Researcher: The target is the ribosome assembly RNA-binding protein YhbY from Eubacteriales: MINGKQRAMLRKMGNRLDPTIQIGKGGINENVINEARRELFDKELVKISVLRNVPESTKQISDEIARQTGAEVVQVIGRKFVLYKRNEEEPIIML

The starting design is a 64-residue minibinder: SNRERIRELRRRIRSRRLPRRARRRLARILRMLKDGDFSDDEYVESFINSALEILAEADAAARQ

Modelled complex:
Amino acid sequence: MINGKQRAMLRKMGNRLDPTIQIGKGGINENVINEARRELFDKELVKISVLRNVPESTKQISDEIARQTGAEVVQVIGRKFVLYKRNEEEPIIML
Amino acid sequence: SNRERIRELRRRIRSRRLPRRARRRLARILRMLKDGDFSDDEYVESFINSALEILAEADAAARQ
Repeated sequence: MINGKQRAMLRKMGNRLDPTIQIGKGGINENVINEARRELFDKELVKISVLRNVPESTKQISDEIARQTGAEVVQVIGRKFVLYKRNEEEPIIML
Repeated sequence: SNRERIRELRRRIRSRRLPRRARRRLARILRMLKDGDFSDDEYVESFINSALEILAEADAAARQ
């Protein structure tokens, strides 16, 4: 569980990320979850965008993907959100 | 400049024999730096500091 100072650092780093995963009409599915797991394992910090045609709120989607991947939600801005998960074996972000 | 900081980091990594685990972690950091915003000093510094810590861990392990 990250604390407030760690979250602030991650938010600053996340501001400069481009989304690498996009959620469309299919919503949350196994492919999206697996892609998020792979990105979190490799980069520990991932930005995801939710296309306008998705009826669920971005917050609902971010909470659910975080739950299924074991990540923490760093921020939600508009239709984008940032997830963080420490790679306990080989971390690259030192908080 | 941030480009020079990243070039120097690459040089330090290349000039050393590193354990495979350390080399994998440093490669991921270099990818984050390559794909990110070079103009953001905080972004660049965060990852450079992480890389320096990994290098320090490798140095400590080698002294045993």

Where do they meet?

Modeller: Binder helix 2 faces the target's acidic D42 and E90, the following loop meets target R16, and helix 3 covers the target's hydrophobic M13, I93 and M94. All structures and binding outcomes here are computed predictions, not measurements. Each variant is built on and compared with the reference, the best design so far.

Researcher: What about R28->P/S50->N?

Modeller: R28 forms salt bridges with target D42 and E90, hydrogen-bonds to their backbones and F41's, and touches I92. S50 hydrogen-bonds to the target backbone at I92 and M94. Computed binding goes down, and the binder's placement becomes uncertain. Proline may disrupt helix 2, though either substitution could be responsible.

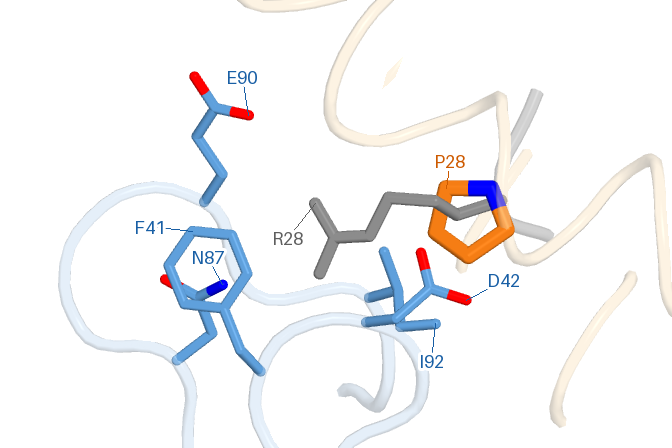
R28->P overlaid on the reference pose near target F41, D42, E90 and I92, with the old side chain gray, the new orange and target residues blue. The close-ups each come from a single predicted structure, whose polar contacts are dashed; the description keeps to bonds found in a majority of the models.

Researcher: And D35->A/S50->F?

Modeller: D35 only grazes target K43, while S50 makes those backbone bonds. The pair is predicted to strengthen binding and becomes the reference. A35 contacts target K43 and forms a backbone hydrogen bond with D18, while F50 lies against target I92 and M94. The binder also gains contacts with target R16, L17 and L45, although R28 loses its salt bridge to target D42. Covering hydrophobic surface with a ring plausibly contributes, but neither substitution is isolated.

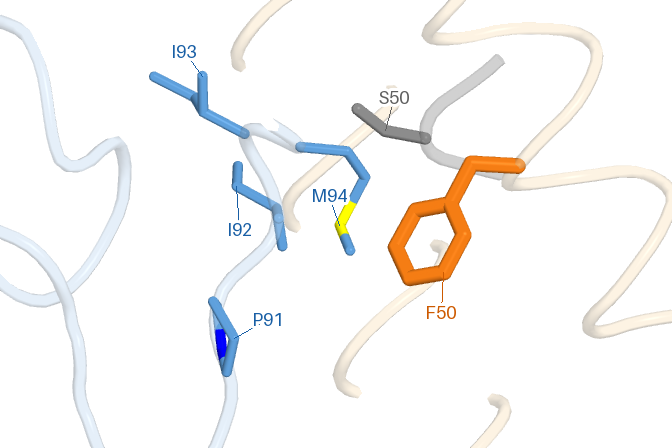
S50->F beside target P91, I92, I93 and M94.

Researcher: How does R28->K/F47->L fare?

Modeller: R28 still hydrogen-bonds to the target backbone, and F47 rests against target M13 and I93. Computed binding goes down sharply, leaving no reliable pose. Lysine may not reproduce arginine's branching hydrogen bonds, and leucine may cover less surface.

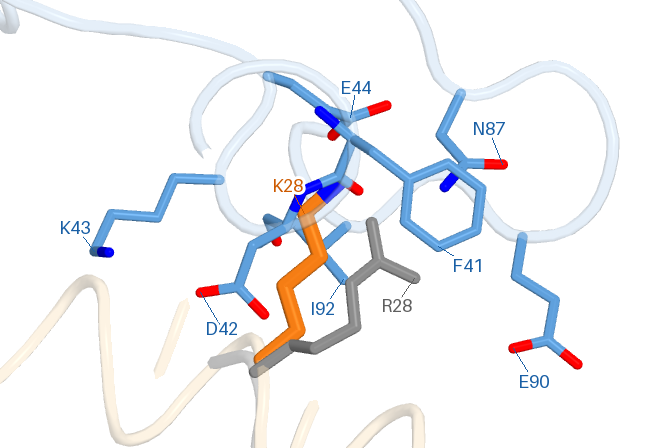
R28->K overlaid on the reference pose near target F41, D42, E90 and I92.

Researcher: What about R31->K/M32->V?

Modeller: R31 pairs with target D42, and M32 sits among target L17, K43, L45 and I92. This is computed to be strongly unfavorable, with no dependable placement. Both replacements are shorter, so lost reach is a possible cause.

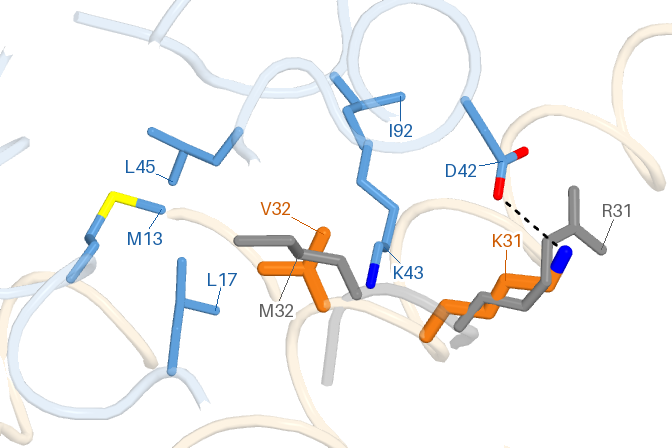
R31->K/M32->V near target L17, D42, K43, L45 and I92.

Researcher: And A35->F?

Modeller: A35 touches target K43 and bonds to the backbone of target D18. The substitution is expected to hurt. The pose is uncertain, but a bulky ring may not fit where the backbones come so close.

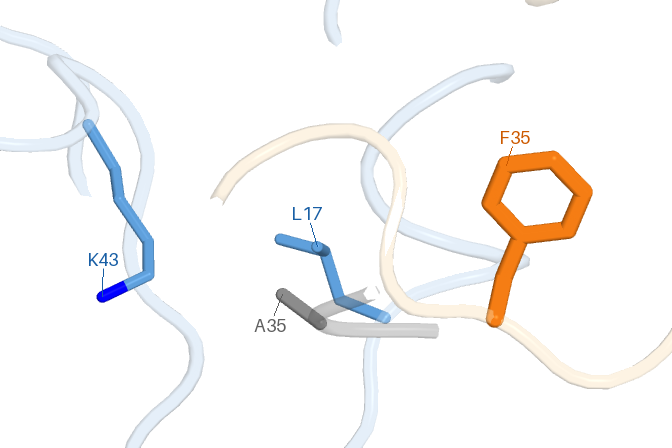
A35->F overlaid on the reference pose near target L17 and K43.

Researcher: What does F47->L do alone?

Modeller: It replaces the ring against target M13 and I93, and is predicted to weaken binding. L47 only brushes target M13, and binder A35 and F38 lose contact with target K43 and L17, respectively. Leucine probably underfills the space. The larger drop with R28->K included suggests that lysine carries its own cost.

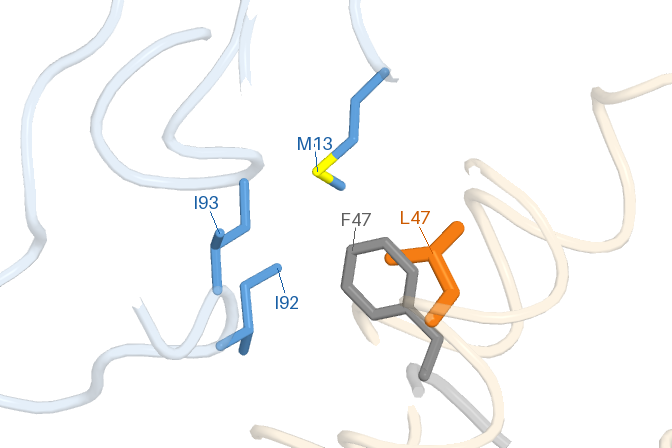
F47->L beside target M13, I92 and I93.

Researcher: How about D37->A?

Modeller: D37, in the loop, shares a backbone hydrogen bond with target R16. Computed binding goes down, and no clear arrangement emerges. Alanine could make the same backbone bond, so aspartate may contribute by shaping the loop or attracting the arginine.

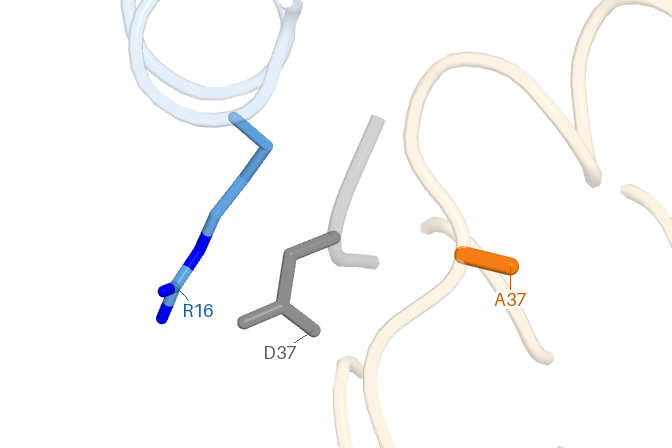
D37->A overlaid on the reference pose near target R16.

Researcher: And Y43->E/F50->W?

Modeller: Y43 contacts target M13, and F50 contacts target I92 and M94. Together these substitutions are expected to hurt greatly. The complex is too uncertain to assign contacts, but glutamate may suit a hydrophobic neighbor poorly, and tryptophan may be too large.

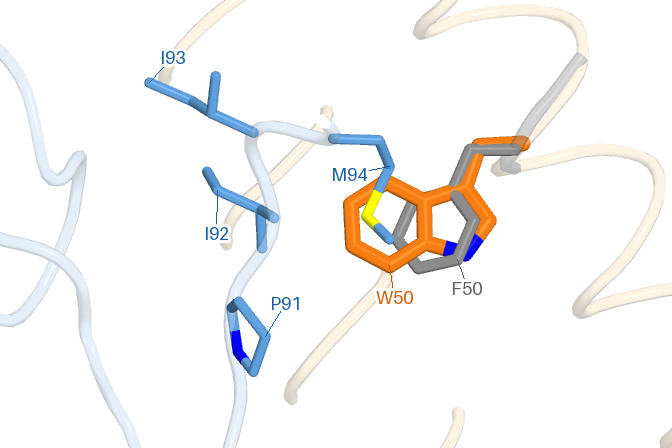
F50->W overlaid on the reference pose near target P91, I92, I93 and M94.

Researcher: What happens with Y43->I/F47->V?

Modeller: Both original rings touch target M13, and F47 also reaches target I93. The variant is predicted to weaken binding greatly and has no trustworthy pose. Hydrophobicity alone seems insufficient: these smaller, beta-branched residues offer less surface and may suit the helix less well.

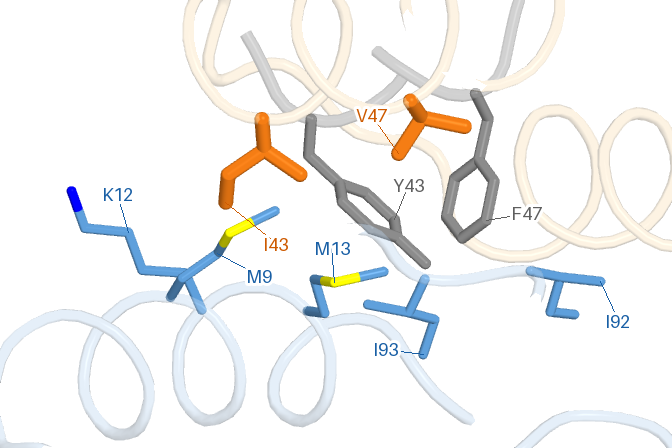
Y43->I/F47->V near target M9, K12, M13, I92 and I93.

Researcher: And R25->Q?

Modeller: R25, in helix 2, lies against target E90 and hydrogen-bonds to the backbone of target P91. Computed binding is essentially unchanged, so the reference stays. Glutamine keeps both contacts, suggesting that the positive charge is dispensable.

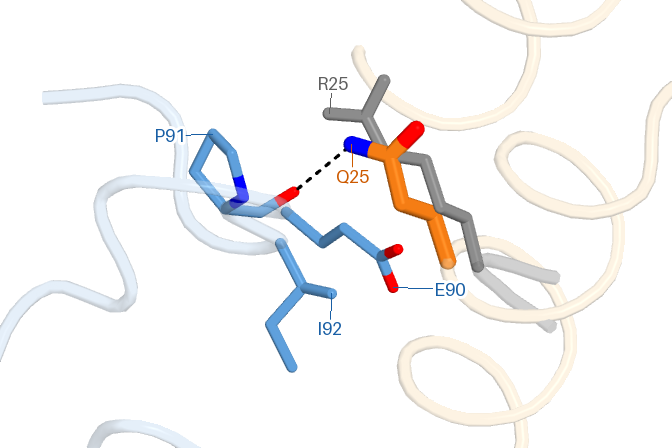
R25->Q beside target E90, P91 and I92.

Researcher: What about I29->V?

Modeller: I29, also in helix 2, touches target I92. Computed binding goes up sharply, making this the reference. V29 keeps that contact, and binder R25 now settles against target P91 and I92, although some contacts elsewhere disappear, including those with target D18 and L45. The smaller side chain may let the helix fit the target loop more closely.

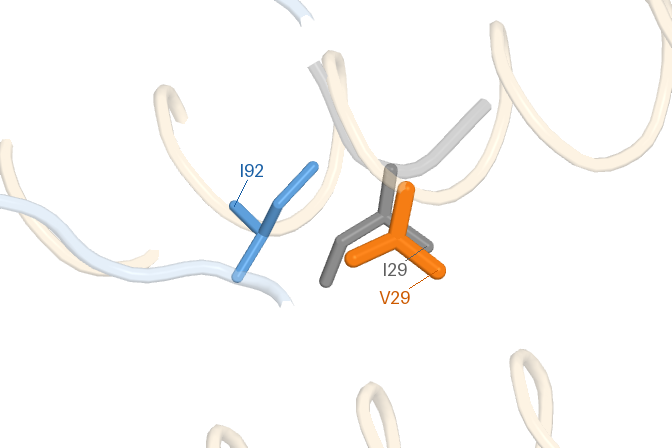
I29->V beside target I92.

Researcher: How does D40->S/E45->S fare?

Modeller: D40, in the loop, forms a salt bridge with target R16, while E45 in helix 3 has no lasting target contact. The pair is computed to be strongly unfavorable. S40 scarcely reaches target R16, S45 remains without a partner, and binder Y43 loses target M13. The missing salt bridge is a plausible cause.

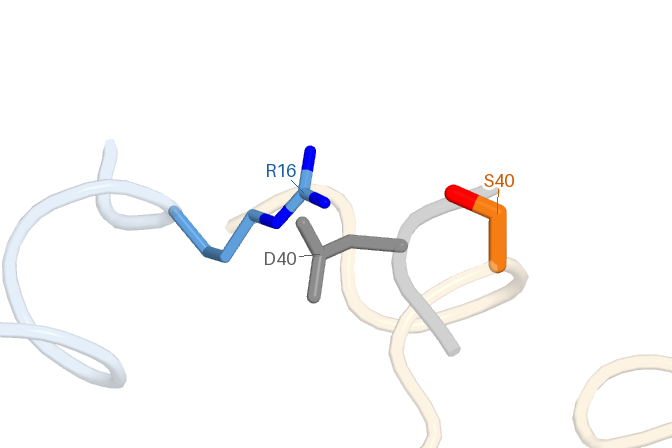
D40->S beside target R16.

Researcher: And R21->S/E53->Q?

Modeller: R21 touches target E90 and hydrogen-bonds to the backbone of target E89, while E53 rests on target M94. Predicted binding holds about level, and the reference stays. S21 only skims target E90, and Q53 keeps target M94. Neither original charge appears essential.

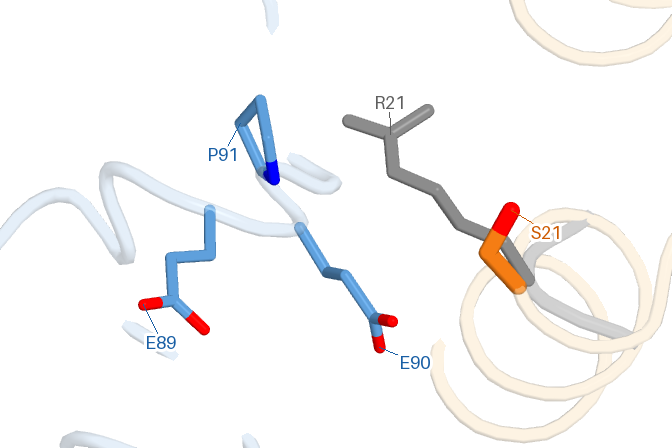
R21->S near target E89, E90 and P91.

Researcher: What about A27->S?

Modeller: A27 sits in helix 2 without a consistent target contact. The substitution is expected to hurt greatly. S27 has no target partner either, yet binder D37 and D40 lose their packing against target R16. Local contacts do not explain this; serine might disturb the binder's fold.

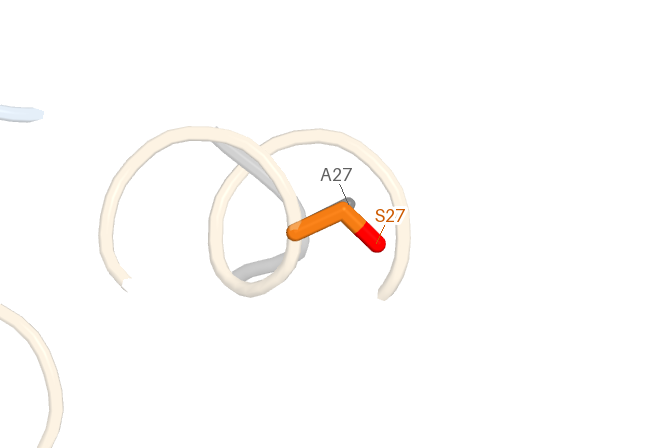
A27->S, with no target residue close enough to draw.

Researcher: What does D40->S do alone?

Modeller: It removes the carboxylate paired with target R16, and computed binding goes down steeply. S40 makes no steady target contact, and binder R21 and R25 lose their hydrogen bonds to the target backbone. Contacts gained by binder M32 and A35 apparently cannot compensate, suggesting that the salt bridge helps position the whole binder.

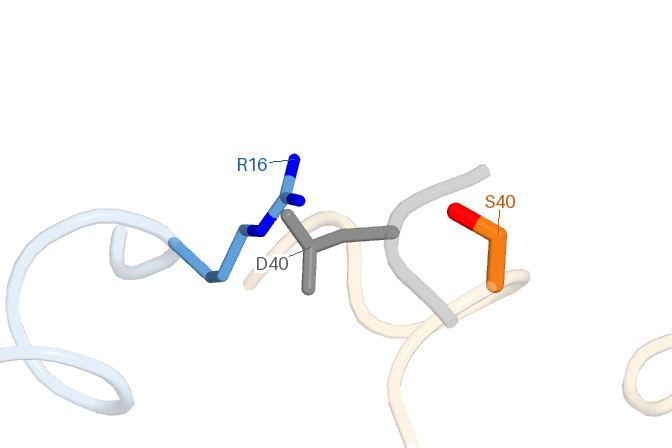
D40->S near target R16.

Researcher: And R17->D/D40->S?

Modeller: R17 is a loop residue with no stable target contact, and D40 pairs with target R16. This is computed to be strongly unfavorable. D17 finds no target partner, and S40 merely grazes that arginine. Losing D40 could account for the drop, and the added acid offers no evident rescue.

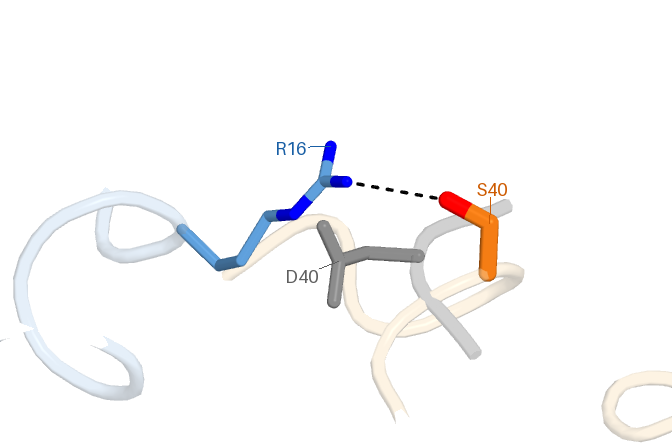
D40->S in the paired variant, beside target R16.

Researcher: Which design comes out best overall?

Modeller: The one carrying I29->V/D35->A/S50->F, predicted to bind far better than the start: SNRERIRELRRRIRSRRLPRRARRRLARVLRMLKAGDFSDDEYVESFINFALEILAEADAAARQ

Its interface is confidently modelled, with F50 touching target M9, M13, I92, I93 and M94.

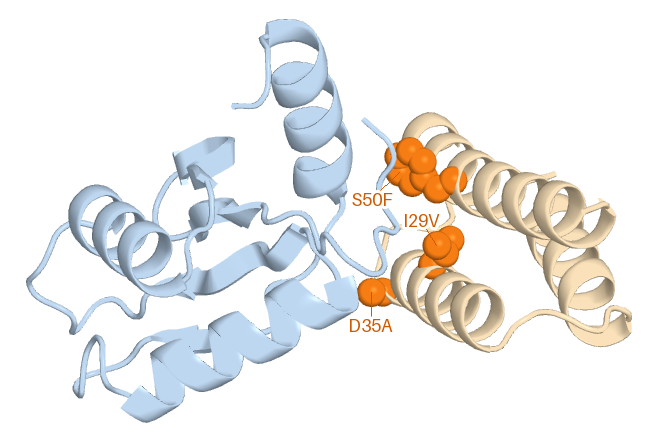
The final complex, with the target pale blue, the binder pale orange and the side chains changed by I29->V/D35->A/S50->F as orange spheres.

Researcher: What does this target want from a binder?

Modeller: The predictions favor aromatic side chains at binder positions 43, 47 and 50, covering the hydrophobic patch around target M13 and I93. They favor an acidic binder loop, D37 and especially D40, facing target R16. On helix 2 they favor arginine at 28 for hydrogen bonds to the target backbone, valine at 29 against target I92, and alanine at 27 and 35. Long side chains at 31 and 32 also seem useful, though that evidence, as at 28, 43 and 50, comes from paired substitutions. Binder positions 21, 25 and 53 appear to tolerate neutral polar residues.

The predictions argue against shrinking the aromatics, neutralizing the loop's acids, adding a bulky ring at 35, or assuming that a position without target contacts, such as 27, is free to change.